Biochemist: An exposed tyrosine sits on a helix of MJ0365, an uncharacterized protein from Methanocaldococcus jannaschii, and our nanobody faces that helix.

The target sequence is MAKAIIDIETTGLNPMEHRIVAIGVKLGDRDIILMDESEYYLLVNFWDTVEKEGIEKIIGFNIDFDWQFLKLRSLYHRLKIKHFRKYQGRVDLRQILNGSGGQYRKGTKLVDYCRFLGIDVPEDDANGSEIPELWEKFEEEGDEEAKRKICEHLKRDLERTWELYKILVDCGLIEE

The starting binder is DVQLVESGGGLVQPGGSLRLSCAASGFTFDDYVVGWFRQAPGKEREFIGAIFLSTGRTYYEVSEKGRFTISRDNSKNTLYLQMNSLRPEDTAVYYCAAKSKLEGRRDWKYWGQGTLVTVSS

Predicted starting complex, target first:
């Protein structure tokens, strides 16, 4: 049963108003970065990847955000999908770390847990809030450097999430 | 070395059907997408649809919905374009092309030489 770390980049927060522009898939040591101006093609390629790799479980920090986008944008394009059900098909590291009972931890992000746990967090070429602007430069101007910055940001978040996941498994907070 | 060879073109009456073949060699099935294109006289080349060799998943240009179907044989070495309900405006040279699934959607690197389809009374 294959598990994948998933992270997406979008043009905004609401899948009914915004689209996915990039999807990162980490399978152990291997990264697959999908990025395209056509959301339709991007999602077709993503679902081909899921099927080809036999992915049965997706893992992420706040993975329900990513899943809601993947689900609703795929529905918009009338695409056949695999349903990653809560608990059986999705592992949300943010939910595990925030504790039971819905306690709120203001400002806690993936990088905050990484610093807390000693996971290397080098300064990124870009942060998440810069992605819509970088995407516009790539899409409108063919700016390959902007594309590279988005790709590097996504790769770094995949690696951070993977390192965090491994710690949670090793400490017994996640059972494999 | 990647090679693509189309076949199966010919003359067909309006309303008829034709199946084109694309013989593909020189690459692994898992990493490639094979697409079908056409170019009518005096027109730009037009994308029809494509198939992922890894899974057989297909996708199409929206305007071709319902009349054209892309498939592959069990060996994954031959791709097909099934064309039904043909019209005179479907007259064109038909090409297959290939790209890596990890390249951009328009970065078709390998092309066949084409097969002519003529739809005429």
């Amino acid at each position: 049963m294959a598990k994948a770390i998933i992270d997406i980049e979008t043009t905004g927060l609401n899948p009914m108003e915004h689209r996915i522009v990039a999807i990162g898939v980490k399978l152990g040591d291997r990264d697959i970065i999908l990025m395209d101006e056509s959301e339709y093609y991007l999602l077709v390629n993503f679902w081909d990847t899921v099927e080809k790799e036999g992915i049965e479980k997706i893992i992420g920090f706040n993975i329900d955000f990513d899943w809601q986008f993947l689900k609703l944008r795929s529905l918009y394009h009338r695409l056949k999908i695999k349903h990653f059900r809560k608990y059986q098909g999705r592992v949300d590291l943010r939910q595990i770390l925030n504790g039971s009972g819905g306690q709120y931890r203001k400002g806690t992000k993936l990088v905050d847990y990484c610093r807390f746990l000693g996971i290397d967090v080098p300064e990124d070429d870009a942060n998440g809030s810069e992605i819509p602007e970088l995407w516009e430069k790539f899409e409108e101007e063919g700016d390959e450097e902007a594309k590279r910055k988005i790709c590097e940001h996504l790769k770094r978040d995949l690696e951070r999430t993977w390192e965090l996941y491994k710690i949670l498994v090793d400490c017994g907070l996640i059972e494999e | 070395d990647v090679q693509l060879v189309e076949s199966g073109g010919g003359l067909v009456q309006p309303g008829g059907s034709l199946r084109l073949s694309c013989a593909a060699s020189g690459f692994t099935f898992d990493d490639y997408v094979v697409g079908w294109f056409r170019q009518a006289p005096g027109k730009e080349r037009e994308f029809i649809g494509a198939i992922f060799l890894s899974t057989g998943r297909t996708y199409y240009e929206v305007s071709e919905k319902g009349r054209f179907t892309i498939s592959r044989d069990n060996s994954k070495n031959t791709l097909y374009l099934q064309m039904n309900s043909l019209r005179p405006e479907d007259t064109a040279v038909y090409y297959c092309a290939a790209k890596s699934k990890l390249e951009g959607r328009r970065d078709w690197k390998y092309w066949g030489q084409g097969t002519l389809v003529t739809v005429s009374s």

Numbering is sequential along each chain. How should I read the results?

Structural biologist: Every structure is computed, and every change in binding is a prediction rather than a measurement. That tyrosine is target Y41, and its helix continues through V44, N45, D48 and K52. Each step mutates the baseline, the best design so far.

Biochemist: What happens with T55→Q, K101→E and R105→Y together?

Structural biologist: Binder T55, in CDR2, hydrogen-bonds to target D48. In CDR3, K101 and R105 form salt bridges with target D48 and D36, respectively. The calculation strongly disfavors the combination, and no reliable binding pose emerges. Putting a glutamate beside D48 plausibly turns attraction into repulsion, though this step cannot separate the three mutations.

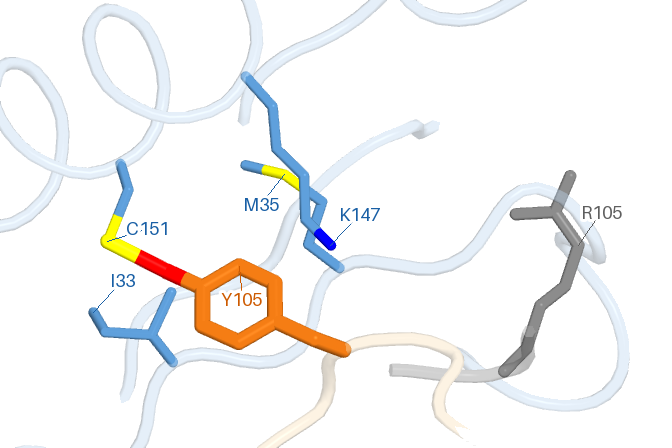
Binder R105→Y with target I33, M35, K147 and C151, the old binder overlaid on the new pose; the old side chain is gray, the new orange and the target's residues blue. The close-ups each come from a single predicted structure, whose polar contacts are dashed; some don't hold up in repeat predictions, and the text doesn't count them.

Biochemist: And R57→I, E103→R and R105→Y?

Structural biologist: Binder R57 lies against target V44 and W47 and hydrogen-bonds to the K80 backbone. Binder E103 grazes target Y41, and R105 pairs with target D36. The predicted effect is positive, and all three enter the baseline.

I57 now rests on target D48 and E51, while R103 makes little contact. Y105 keeps the backbone hydrogen bond to target D36 and spreads over E37, S38 and Y41. New backbone hydrogen bonds link binder Y60 and K101 to target Y40 and Y41, although binder S54 loses its bond to target D48. Better overall seating may explain the gain, but no single mutation can claim it.

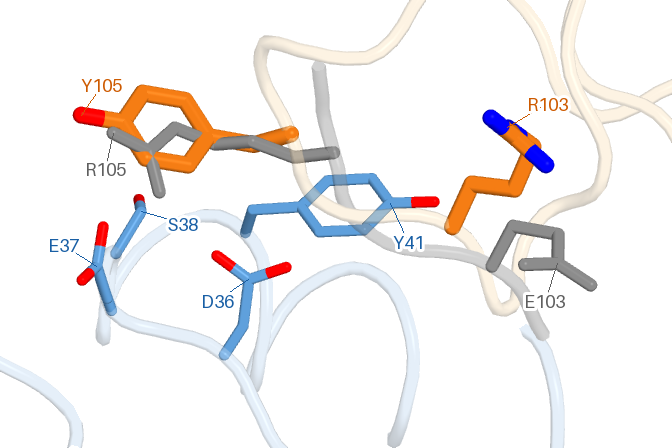
Binder R105→Y and E103→R with target D36, E37, S38 and Y41.

Biochemist: What does K101→R do?

Structural biologist: Besides pairing with target D48, the lysine hydrogen-bonds to N45 and T49, and its backbone to Y41 and N45. Arginine is expected to reduce affinity, so lysine stays. Those partners are retained, but the new positive group comes close to target K52, which may cost some repulsion.

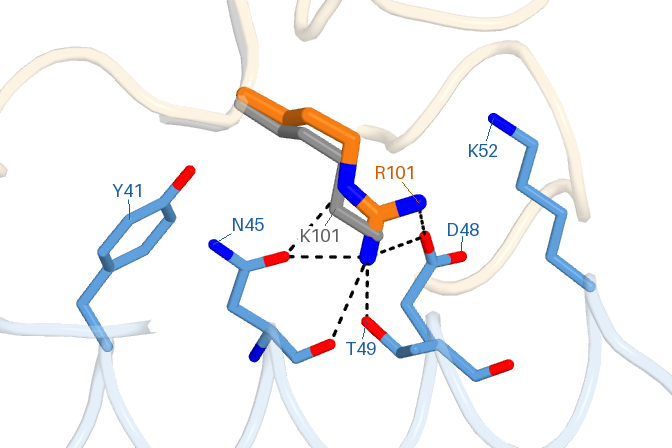
Binder K101→R with target Y41, N45, D48, T49 and K52.

Biochemist: How about R106→D?

Structural biologist: This CDR3 arginine has no lasting contact with the target. The predicted effect is strongly negative, with no dependable pose, and the mutation is dropped. Direct contacts do not explain it. Reversing the charge might disturb the loop or hinder its approach to an acidic surface.

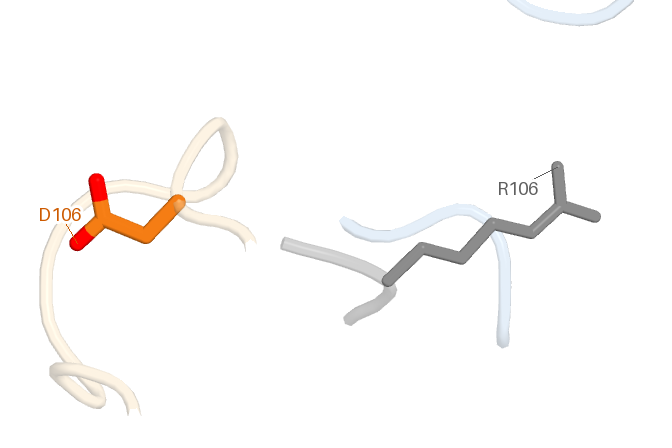
Binder R106→D, with the old binder overlaid on the new pose and no target residue near enough to draw.

Biochemist: What about F52→L, S54→P and K101→R?

Structural biologist: In CDR2, F52 covers target V44, N45 and D48, and S54 touches target K52. Binder K101 holds the polar network just described. This set is expected to reduce affinity sharply and is discarded. The binder cannot be placed reliably. Losing the ring or constraining the backbone with proline could each contribute, as could the arginine.

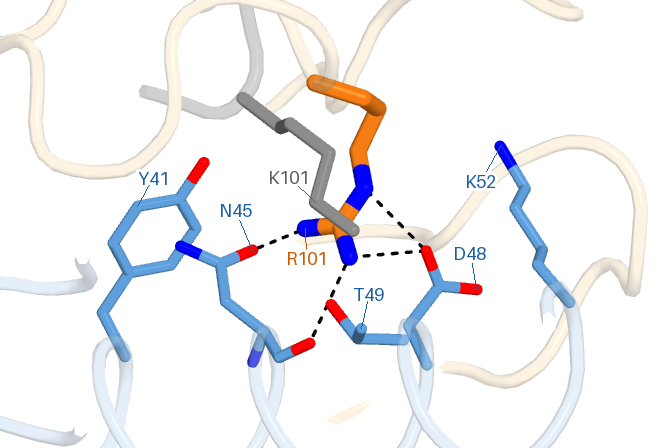
Binder K101→R in the triple mutant, with target Y41, N45, D48, T49 and K52.

Biochemist: And F52→H alone?

Structural biologist: The phenylalanine lies across the target helix, from V44 to D48. Histidine is heavily disfavored by the calculation, leaving no convincing pose, so F52 remains. Histidine is smaller and more polar, which suggests this patch needs a broad nonpolar ring. The set containing leucine fits that reading without proving it.

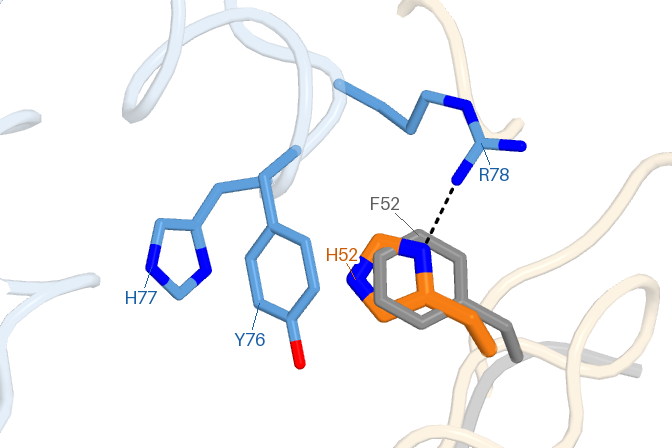
Binder F52→H with target Y76, H77 and R78, the old binder overlaid on the new pose.

Biochemist: How does K101→Y fare?

Structural biologist: The lysine side chain engages target N45, D48 and T49. The predicted effect is negative, and the baseline stands. Tyrosine keeps the backbone hydrogen bonds and reaches target L34, but gives up the salt bridge and side-chain hydrogen bonds. The added packing apparently cannot repay that loss.

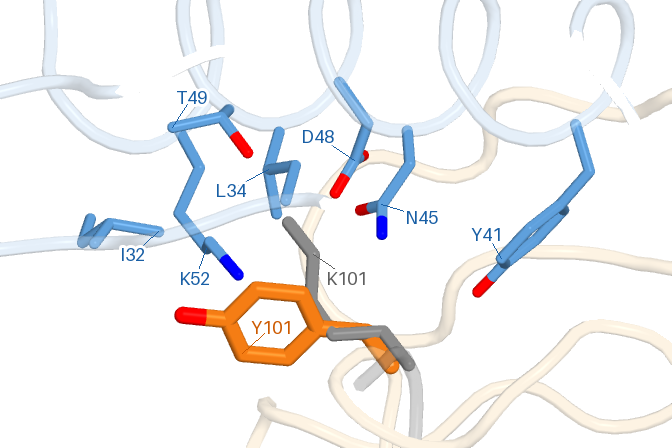
Binder K101→Y with target L34, Y41, N45, D48 and T49.

Biochemist: What about F29→S, in CDR1?

Structural biologist: Binder F29 makes no persistent contact with the target. The calculation slightly favors serine, which joins the baseline. S29 makes no persistent contact either, but its neighbor D30 gains a salt bridge to target K52. The small benefit may therefore be indirect, through a shift in the loop.

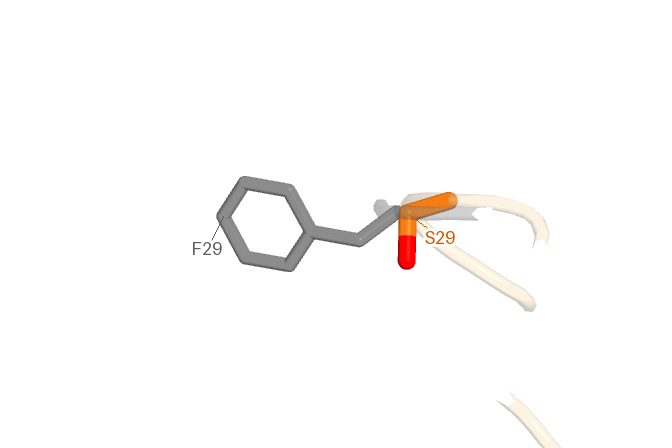
Binder F29→S, with no target residue near enough to draw.

Biochemist: What comes of D30→Q, V33→Y and S54→W?

Structural biologist: Binder D30 pairs with target K52, and V33 brushes target Y41. Binder S54 touches target K52 and, in this baseline, again hydrogen-bonds to D48. A large loss of affinity is expected, so none is kept. Without a trustworthy pose, I can only suggest that two bulky rings crowd positions suited to small residues.

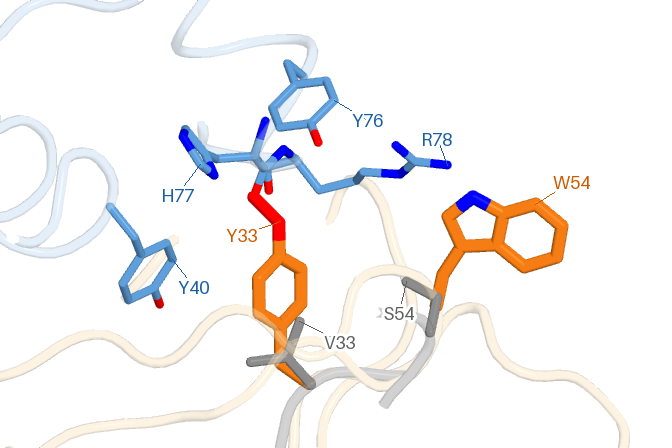
Binder V33→Y and S54→W with target Y40, Y76, H77 and R78, the old binder overlaid on the new pose.

Biochemist: And L102→G, in CDR3?

Structural biologist: The leucine only skims target I33, L34 and N45. Glycine is disfavored by the calculation and is not adopted. It makes no sustained contact, and its flexibility may also loosen the loop beside binder K101.

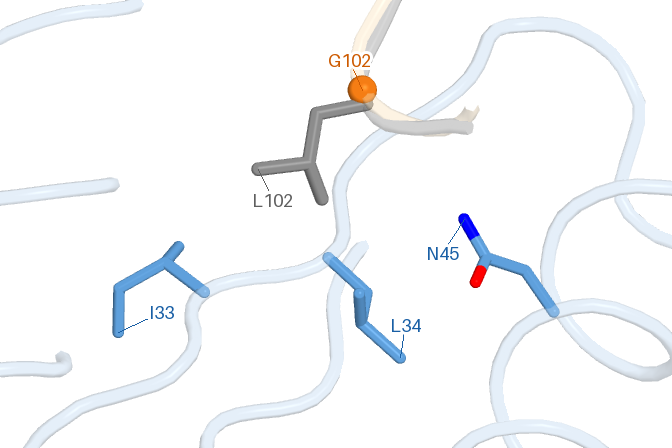
Binder L102→G with target I33, L34 and N45.

Biochemist: What does D31→A do?

Structural biologist: Binder D31 forms a salt bridge with target K52. The predicted effect is about neutral, so D31 stays. Alanine loses the bridge and binder I57 slips off target E51, while binder R106 gains a bridge to target E37. These changes may offset one another.

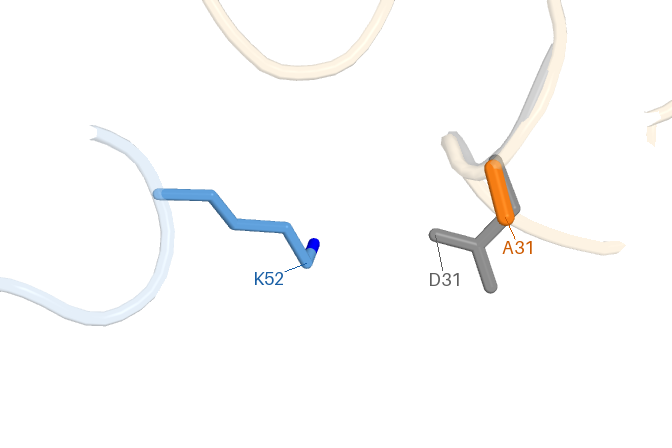
Binder D31→A with target K52.

Biochemist: And next door, D30→Y?

Structural biologist: This aspartate also pairs with target K52. Expected affinity is essentially unchanged, and the baseline holds. Tyrosine finds no stable partner, and the same shifts appear at binder I57 and R106. Neither aspartate seems essential alone, perhaps because the other remains and exposed salt bridges compete with water.

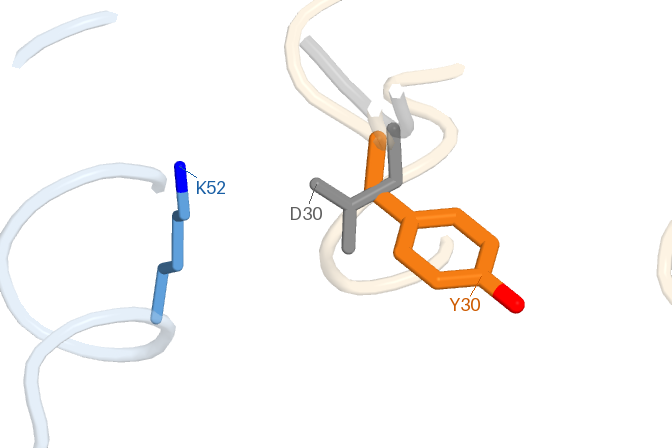
Binder D30→Y with target K52.

Biochemist: How about L102→Y?

Structural biologist: The leucine still has only glancing contact with target I33, L34 and N45. Tyrosine is expected to enhance affinity and is carried forward. Its ring settles against target I32 and L34, on a strand beside the helix. Together with the glycine result, this suggests that a larger side chain helps by covering that hydrophobic patch.

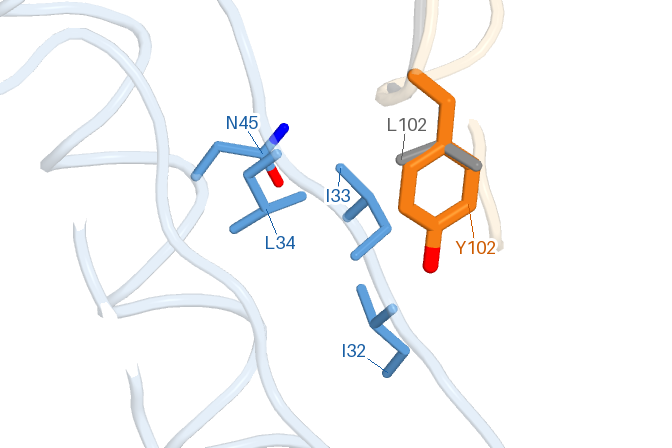
Binder L102→Y with target I32, I33, L34 and N45.

Biochemist: With Y102 in place, what does K101→R do?

Structural biologist: The lysine still bonds to target Y41, N45, D48 and T49. This time the calculation shows no clear preference, and lysine is retained. Arginine again keeps those partners while approaching target K52. The contacts do not explain why the earlier penalty disappears, so any repulsion seems modest or dependent on context.

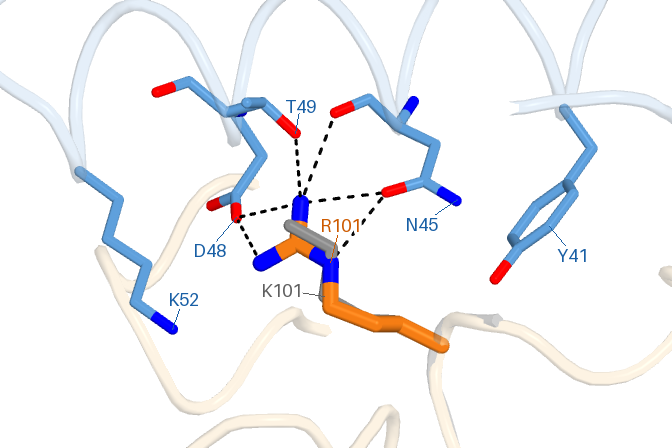
Binder K101→R with target Y41, N45, D48, T49 and K52.

Biochemist: And K101→M?

Structural biologist: Lysine's charged tip sits among target N45, D48 and T49. The predicted effect is strongly negative, no credible pose remains, and the mutation is rejected. Methionine has a similar shape but cannot supply the charge or donate side-chain hydrogen bonds. Across the variants here, a positively charged donor appears to be what matters, with tyrosine perhaps cushioned by its extra packing.

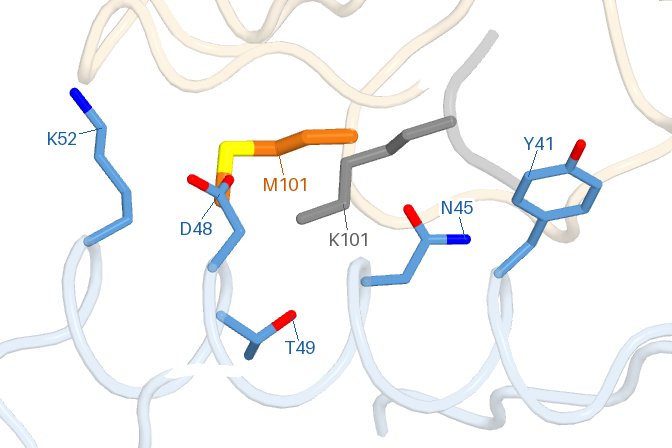
Binder K101→M with target Y41, N45, D48, T49 and K52.

Biochemist: Which design comes out best overall?

Structural biologist: The one carrying F29→S, R57→I, E103→R, R105→Y and L102→Y. The calculation strongly favors it over the start and models its interface with confidence.

Its sequence is DVQLVESGGGLVQPGGSLRLSCAASGFTSDDYVVGWFRQAPGKEREFIGAIFLSTGITYYEVSEKGRFTISRDNSKNTLYLQMNSLRPEDTAVYYCAAKSKYRGYRDWKYWGQGTLVTVSS

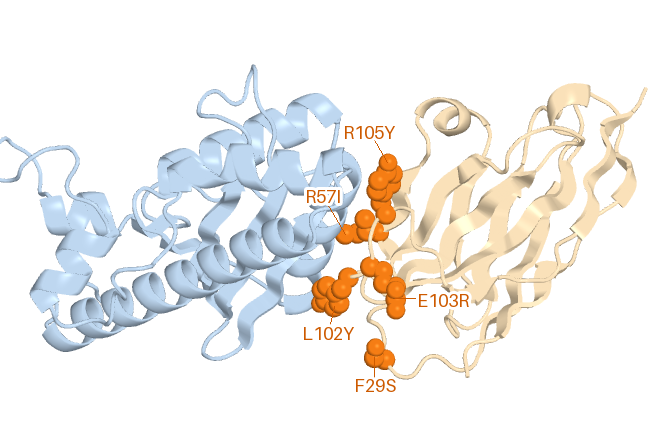
The whole final complex, with the target pale blue, the binder pale orange and side chains that differ from the start as orange spheres.

Biochemist: So what does this target want from a binder?

Structural biologist: The predictions favor aromatic packing around a polar center. At that center, binder K101 meets target N45, D48 and T49, and arginine at best matches it. The small hydroxyl residues S54 and T55 of the binder also hydrogen-bond to target D48.

Around them, binder F52 and Y59 cover the target helix near Y41 and V44, and binder Y102 reaches target I32 and L34. Binder Y105 lies over the target's D36 loop, although it is favored only as part of a set. Binder D30 and D31 each appear replaceable.

The predictions argue against removing the positive charge at binder position 101, putting histidine at 52 or glycine at 102, and making 106 acidic. Proline or a bulky ring at 54 also looks risky, though that evidence comes only from combined mutations.